Scientist: What is the target, and where does the binder sit on it?

Colleague: The target is an HTH cro/C1-type domain-containing protein from Anaerotignum, or possibly one domain of it. The binder, a nanobody, is modelled against helices and loops in the target's C-terminal half, along with its N-terminal stretch. Every structure and binding effect here, however plausible, is computed rather than measured.

Scientist: The target sequence is: MKKAKPDKRLPALVKSKMYERGIKGEEMATYLHMCPGTYYRRMNNPEEFTIANLKVFCNKLKIDKATLVEAML

The starting nanobody is: DVQLQASGGGSVQAGGSLRLSCVASQNILGQYNNGWYRQVPGSQRERVALIALGETAYAGSVEGRFTISRDNAKNSIYLQMNNLKPEDSAVYYCRASVGKTYWGQGTQVTVSS

Modelled complex:
């Protein structure tokens, strides 16, 4: 009963920007300092990404902070 | 582990206001993405408001009426709810996430027409 519906907007935004920049999932996981398994799990549960993770997304993928946070909703 | 304590719910008439509070057991909310969610029995919990990276975002149904805020000194996040409508009636949950997600116990909001 506590589980929120998974949001697909943040993963879609991140994947789109990764494709544009040629960054693969395992490479992104390295930037986030996590193993690929954890990265893929959080992409399926984006609310679990930390503030530090979100900063890396913004910095590596050149995503505006307001845009990223809106996509988390 | 972080424990979240939600409060401030109650009954109000349509058009009224309530302020929800959520207090964390540790002073680390600045490191978490934080939010308020709500749930009506029989439905999935829905996102209401988020605060992260110094930015806020709101569900369209509450934008302009609700305001999320954070006070790191008090280990608290708040939801100011103005111009309440009967459809806002739900159990409201606060959430904090830093890899692991923590939920408050919920606080009931009931808005009468």
């Amino acid at each position: 009963m506590k589980k929120a519906k998974p949001d697909k907007r943040l993963p879609a935004l991140v994947k789109s920007k990764m494709y544009e920049r040629g960054i693969k999932g395992e490479e992104m996981a390295t930037y986030l300092h996590m193993c690929p398994g954890t990265y893929y799990r959080r992409m399926n549960n984006p609310e679990e990404f930390t503030i530090a993770n979100l900063k890396v997304f913004c910095n590596k993928l050149k995503i505006d902070k307001a845009t990223l946070v809106e996509a988390m909703l | 582990d972080v424990q979240l304590q939600a409060s401030g719910g109650g009954s109000v008439q349509a058009g009224g206001s309530l302020r929800l509070s959520c207090v964390a057991s540790q002073n680390i909310l600045g490191q978490y993405n934080n939010g308020w969610y709500r749930q009506v029995p029989g439905s999935q919990r829905e996102r209401v408001a988020l605060i992260a990276l110094g930015e806020t975002a709101y569900a369209g149904s509450v934008e302009g009426r609700f305001t999320i805020s954070r006070d790191n000194a008090k280990n608290s996040i708040y939801l100011q709810m103005n111009n309440l409508k009967p459809e806002d009636s739900a159990v409201y949950y606060c959430r904090a996430s830093v890899g692991k997600t923590y939920w408050g116990q919920g606080t009931q909001v009931t808005v009468s027409s």

Numbering runs sequentially along each chain, with no antibody scheme. Which contacts does the nanobody start with?

Colleague: Its CDR2 residues L50, L53, E55 and A57 lie against a patch that includes target L54, V69, M72 and L73. Its framework residues Y37 and R47 engage target E47, while R45 and R47 hydrogen-bond to the target's N-terminal backbone. Binder N33 in CDR1, and S97 and G99 in CDR3, bond to the target backbone from E47 to F49.

Scientist: After N33I, how well does the nanobody bind?

Colleague: Better than before, by prediction. The asparagine hydrogen-bonds to the backbone of target F49 and touches M72, whereas isoleucine rests against target I51, L54 and M72. That hydrophobic cluster probably rewards a nonpolar partner more than a hydrogen bond. Elsewhere, binder R95 gains a salt bridge to target E47, and binder V98 and G99 lose contacts. N33I is carried forward.

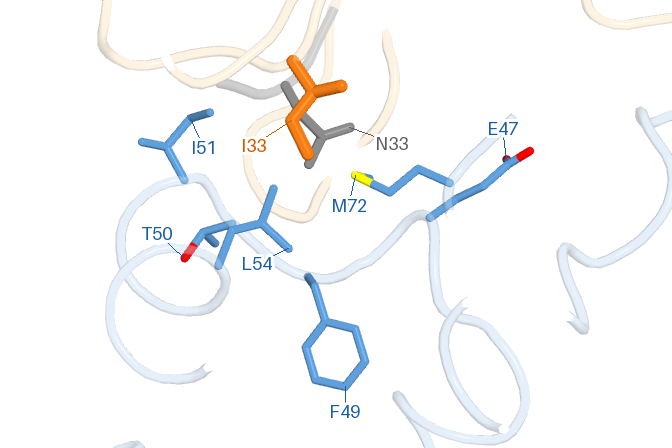
N33I is shown with the old side chain in gray, the new one in orange and target residues, including F49, I51, L54 and M72, in blue. Throughout, dashed lines are the polar contacts of just the one model drawn; the text counts only contacts that most of the models share.

Scientist: Is A57S, in CDR2, likely to gain or lose affinity?

Colleague: It is predicted to lose affinity. Alanine contacts target V69 and E70, while serine contacts V69 and L73. A hydroxyl among those nonpolar side chains may shed water without finding a new partner. Alanine stays.

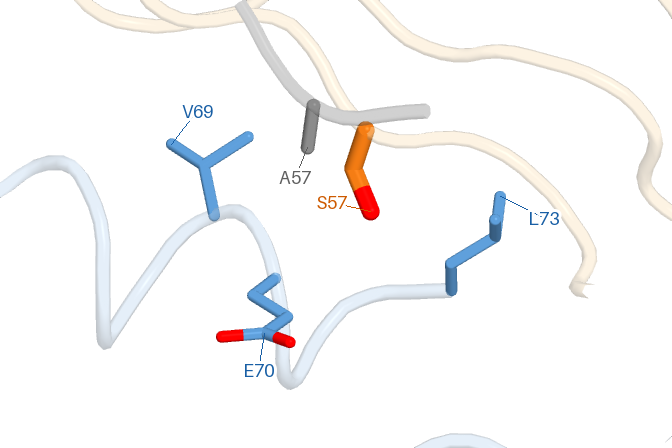
A57S is shown with target V69, E70 and L73.

Scientist: How would you categorise L50E, also in CDR2?

Colleague: As affinity-reducing, in the model. Glutamate touches target M72 and L73 just as leucine does, but placing a charge against them is presumably costly. Binder R47 gains a salt bridge to target D7, while binder R95 loses its own to target E47. The running best keeps leucine.

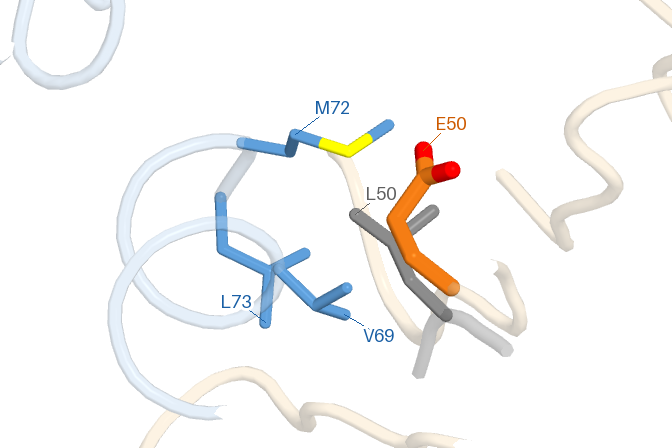
L50E is shown with target V69, M72 and L73.

Scientist: Does S97L, in CDR3, lose or gain affinity relative to the running best?

Colleague: It loses predicted affinity and is dropped. Serine hydrogen-bonds to the backbone of target E47; leucine can only lean on target E47 and E48. Nonpolar contact with two acidic residues seems a poor exchange for that bond.

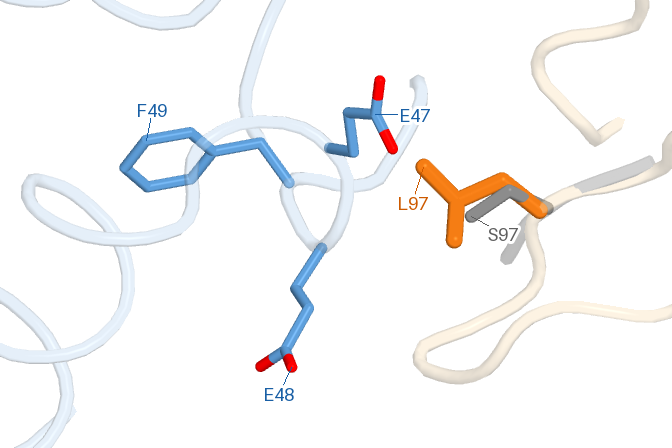
S97L is shown with target E47, E48 and F49.

Scientist: How do you rate Q31T, in CDR1?

Colleague: Beneficial, according to the prediction. Both side chains only graze target I51, so the local contacts don't explain it. Elsewhere, binder Y37 gains a hydrogen bond to target E47, binder R47 settles against that glutamate, and binder Q39 meets target K2, although binder S97 loses its bond to the target backbone. The benefit may be indirect. Q31T joins N33I.

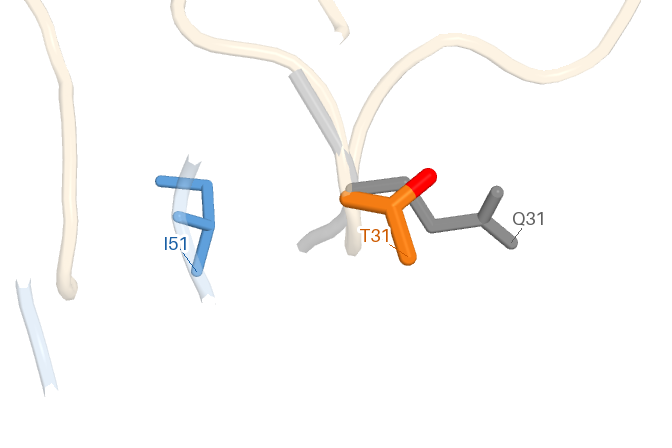
Q31T is shown with target I51.

Scientist: Is the design with A52F, in CDR2, a better binder than the running best?

Colleague: No, it is predicted to be far poorer. Alanine hardly reaches target I51, L54 and V69, while phenylalanine presses on all three, plus K65 and L68. Binder R47 gains interactions too, but binder Y37 loses its bond to target E47, and binder Q39 and Q44 lose contact with target K2 and K5. The ring may be too bulky to let the rest of the nanobody sit properly. Alanine remains.

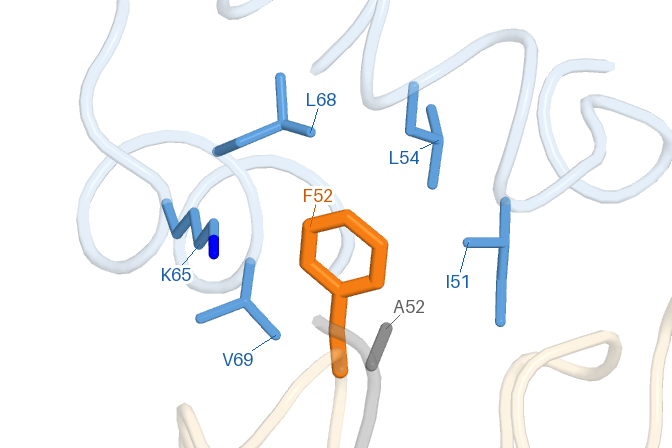
A52F is shown with target I51, L54, K65, L68 and V69.

Scientist: With N34L in CDR1, how well does it bind?

Colleague: It is expected to bind better. Neither residue has a lasting contact with the target. Binder A52 now meets target V69, while a few contacts go, including the salt bridge from binder R95 to target E47. These shifts give no clear explanation, though an effect on the nanobody's own shape is possible. N34L is kept.

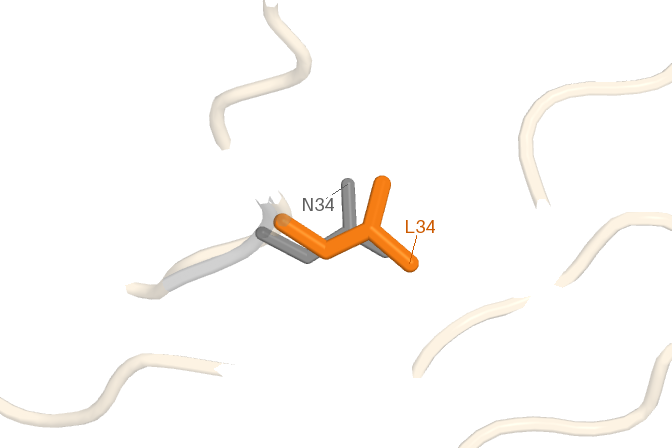
N34L is shown with no target residue close enough to draw.

Scientist: Would L29D, in the same loop, be likely to gain or lose affinity?

Colleague: The prediction is a gain. Neither leucine nor aspartate steadily touches the target, so contacts don't account for it. Aspartate generally suits a water-exposed loop better than leucine, but that is only a guess here. The running best now carries L29D, Q31T, N33I and N34L.

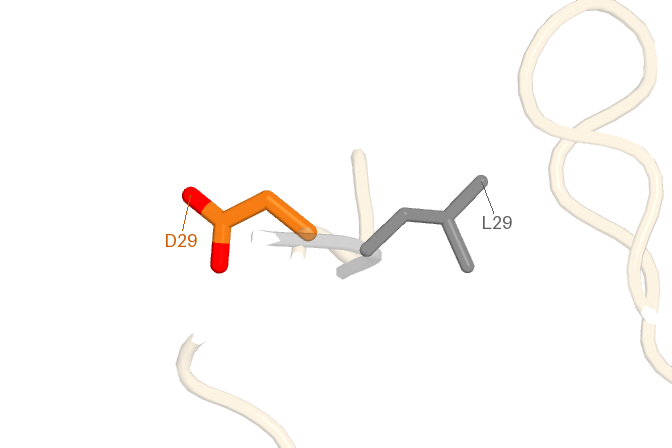
L29D is shown with no target residue near enough to include.

Scientist: Is I33M affinity-enhancing, affinity-reducing or neutral?

Colleague: It is computed to be affinity-reducing. Both residues contact target T50, I51 and M72, although binder R47 loses its bond to the backbone of target M72, and binder L50 trades target L73 for V69. Methionine is also hydrophobic, so isoleucine's advantage may lie in its stiffer, branched shape. Isoleucine stays.

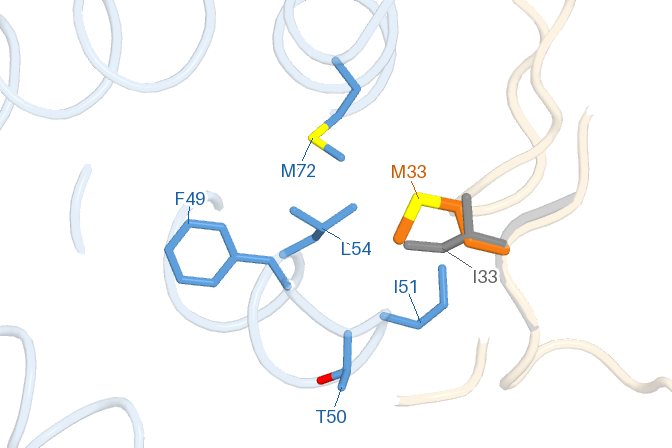
I33M is shown with target F49, T50, I51, L54 and M72.

Scientist: Against the running best, does E55I in CDR2 lose or gain affinity?

Colleague: Neither gain nor loss is predicted. Glutamate and isoleucine both lie against target K65, A66 and V69, which suggests that the carbon portion of either side chain is enough and the charge is dispensable. The substitution is not adopted.

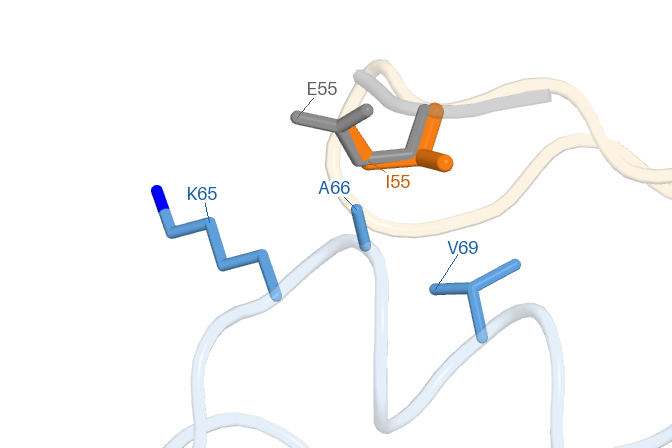
E55I is shown with target K65, A66 and V69.

Scientist: How does A57D rate as a change to binding?

Colleague: Very harmful, in the model. Alanine in the running best touches target V69, E70 and L73; aspartate keeps only E70, itself negatively charged. The carboxylate probably suits neither that acid nor its hydrophobic neighbours. Binder Y37 also loses hold of target E47, and binder I33 of target T50. The design is set aside.

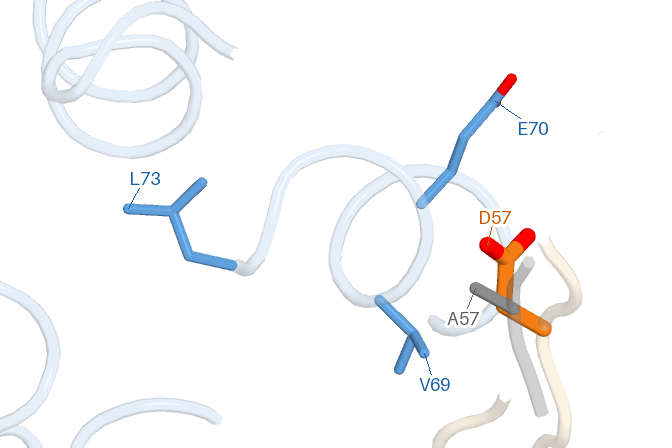
A57D is shown with target V69, E70 and L73.

Scientist: Does A57W make a better binder than the running best?

Colleague: No, its predicted binding is far weaker. Of alanine's partners, tryptophan retains only target L73, and binder Y37 and I33 suffer the same losses as with aspartate. Together with the serine result, this suggests that the position needs to be both small and nonpolar. Alanine is retained.

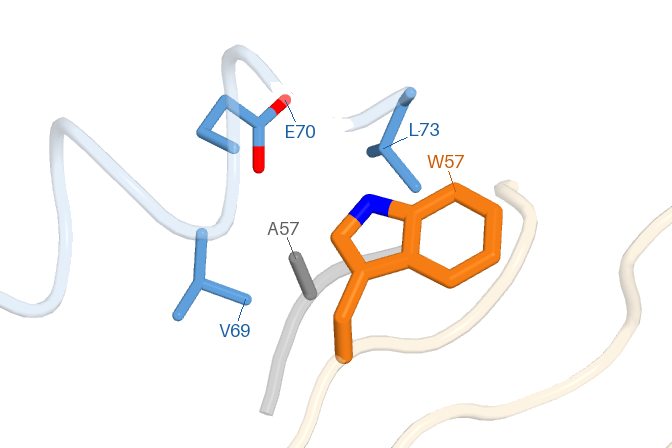
A57W is shown with target V69, E70 and L73.

Scientist: After L53Y in CDR2, how well does the design bind?

Colleague: Less well, by prediction. Leucine nestles among target I51, L54, K55, K65 and V69. Tyrosine adds target C58 and a backbone hydrogen bond to K65 but gives up V69, and binder I33 parts from target M72. The larger ring may disturb the hydrophobic fit by more than its new contacts repay. Leucine stays.

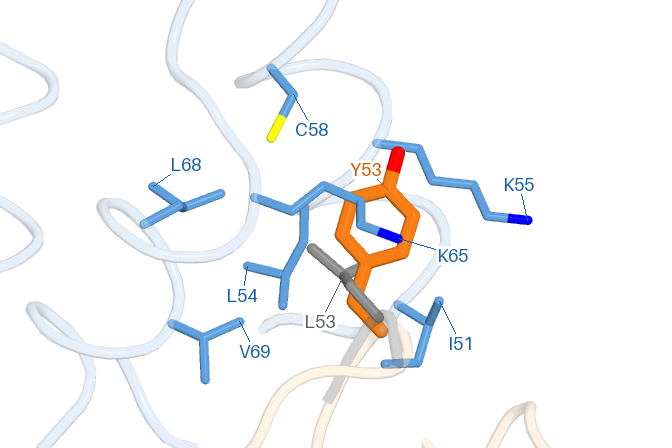
L53Y is shown with target residues including I51, L54, C58, K65 and V69.

Scientist: Is L53Q likely to gain or lose affinity?

Colleague: A large loss is expected. Glutamine keeps target I51 and K65 but loses leucine's contacts with target L54, K55 and V69. Its polar amide appears ill matched to a surface of aliphatic side chains and lysine stems. It is not carried forward.

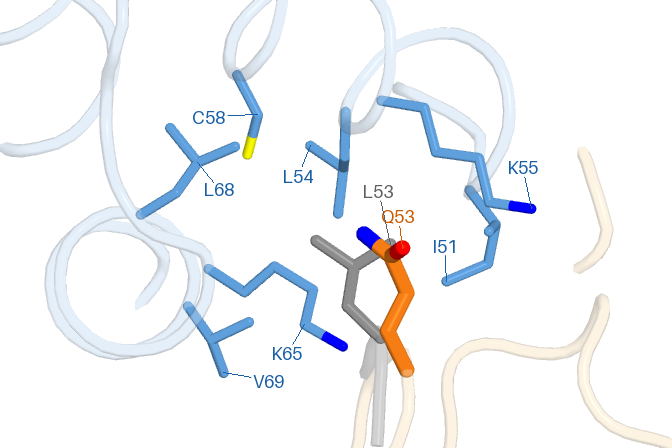
L53Q is shown with target residues including I51, L54, K55, K65 and V69.

Scientist: Which category does G30S, in CDR1, fall into?

Colleague: Affinity-neutral, as modelled. Glycine and serine both merely brush target I51, so the small added side chain seems to have little to act on. The running best is unchanged.

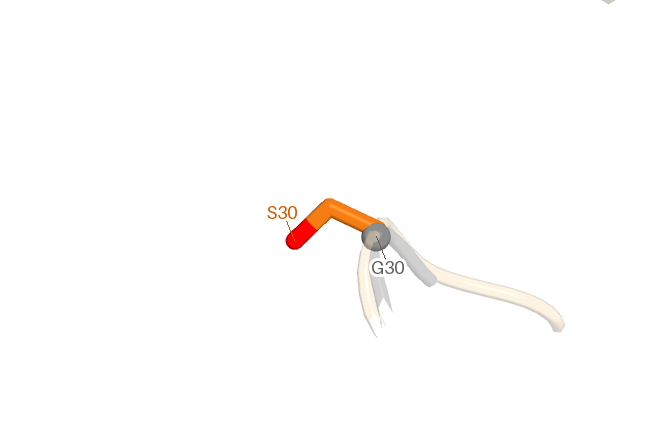
G30S is shown with no target residue close enough to draw.

Scientist: Does L53K lose or gain affinity compared with the running best?

Colleague: It loses a great deal of predicted affinity. Of leucine's packing partners only target I51 remains, and the new positive charge lies close to target K55. Lost hydrophobic contact and charge repulsion probably compound each other. Leucine is kept.

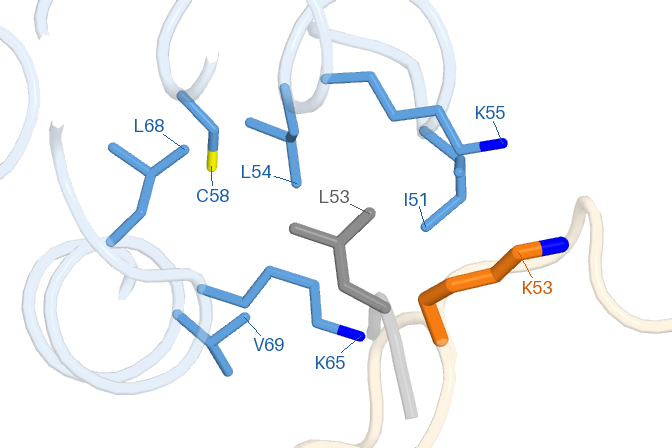
L53K is shown with target residues including I51, L54, K55, K65 and V69.

Scientist: How would you rate G99I, in CDR3?

Colleague: Harmful, according to the prediction. Glycine skims target E48 and T50, and isoleucine only skims T50, so the contacts explain little. The loop may depend on a backbone shape that glycine adopts easily and a branched residue resists. Glycine remains.

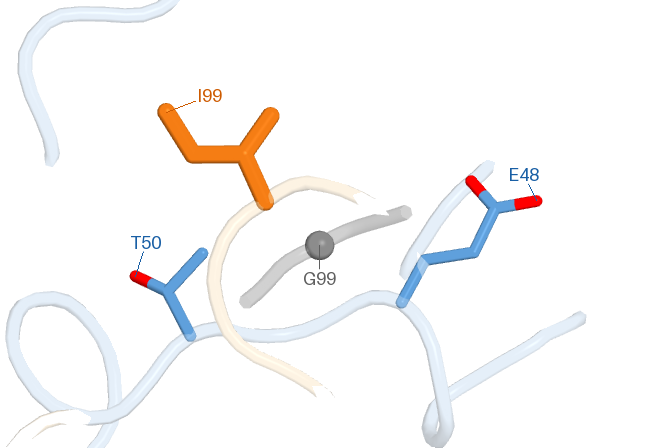
G99I is shown with target E48 and T50.

Scientist: Which design is the best overall?

Colleague: The one carrying L29D, Q31T, N33I and N34L. It is predicted to bind far better than the starting nanobody, and its interface is modelled with confidence.

Its sequence is: DVQLQASGGGSVQAGGSLRLSCVASQNIDGTYILGWYRQVPGSQRERVALIALGETAYAGSVEGRFTISRDNAKNSIYLQMNNLKPEDSAVYYCRASVGKTYWGQGTQVTVSS

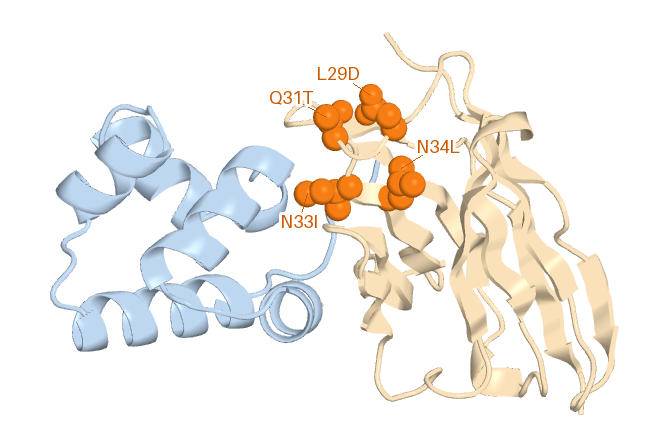
The final complex is shown with the target in pale blue, the binder in pale orange and the side chains that differ from the start as orange spheres.

Scientist: What does this target want from a binder?

Colleague: The predictions favor closely fitted nonpolar side chains against target I51, L54, V69, M72 and L73. On the binder, that means isoleucine at 33, leucine at 50 and 53, and small alanines at 52 and 57. Position 55 accepts glutamate or isoleucine.

Beside that patch, the favored design holds target E47 through binder Y37, R47 and R95, and the target's N-terminal backbone through binder R45 and R47, although no substitution tests those residues. The predictions also prefer binder D29, T31 and L34, apparently for indirect reasons, and serine at 97 and glycine at 99 over the larger hydrophobic replacements tried.

They disfavor a negative charge at binder 50 or 57, polar side chains at 53 or 57, a lysine near target K55, and aromatic bulk at 52, 53 or 57. Matching the size and polarity of each spot appears to matter more than touching additional target residues.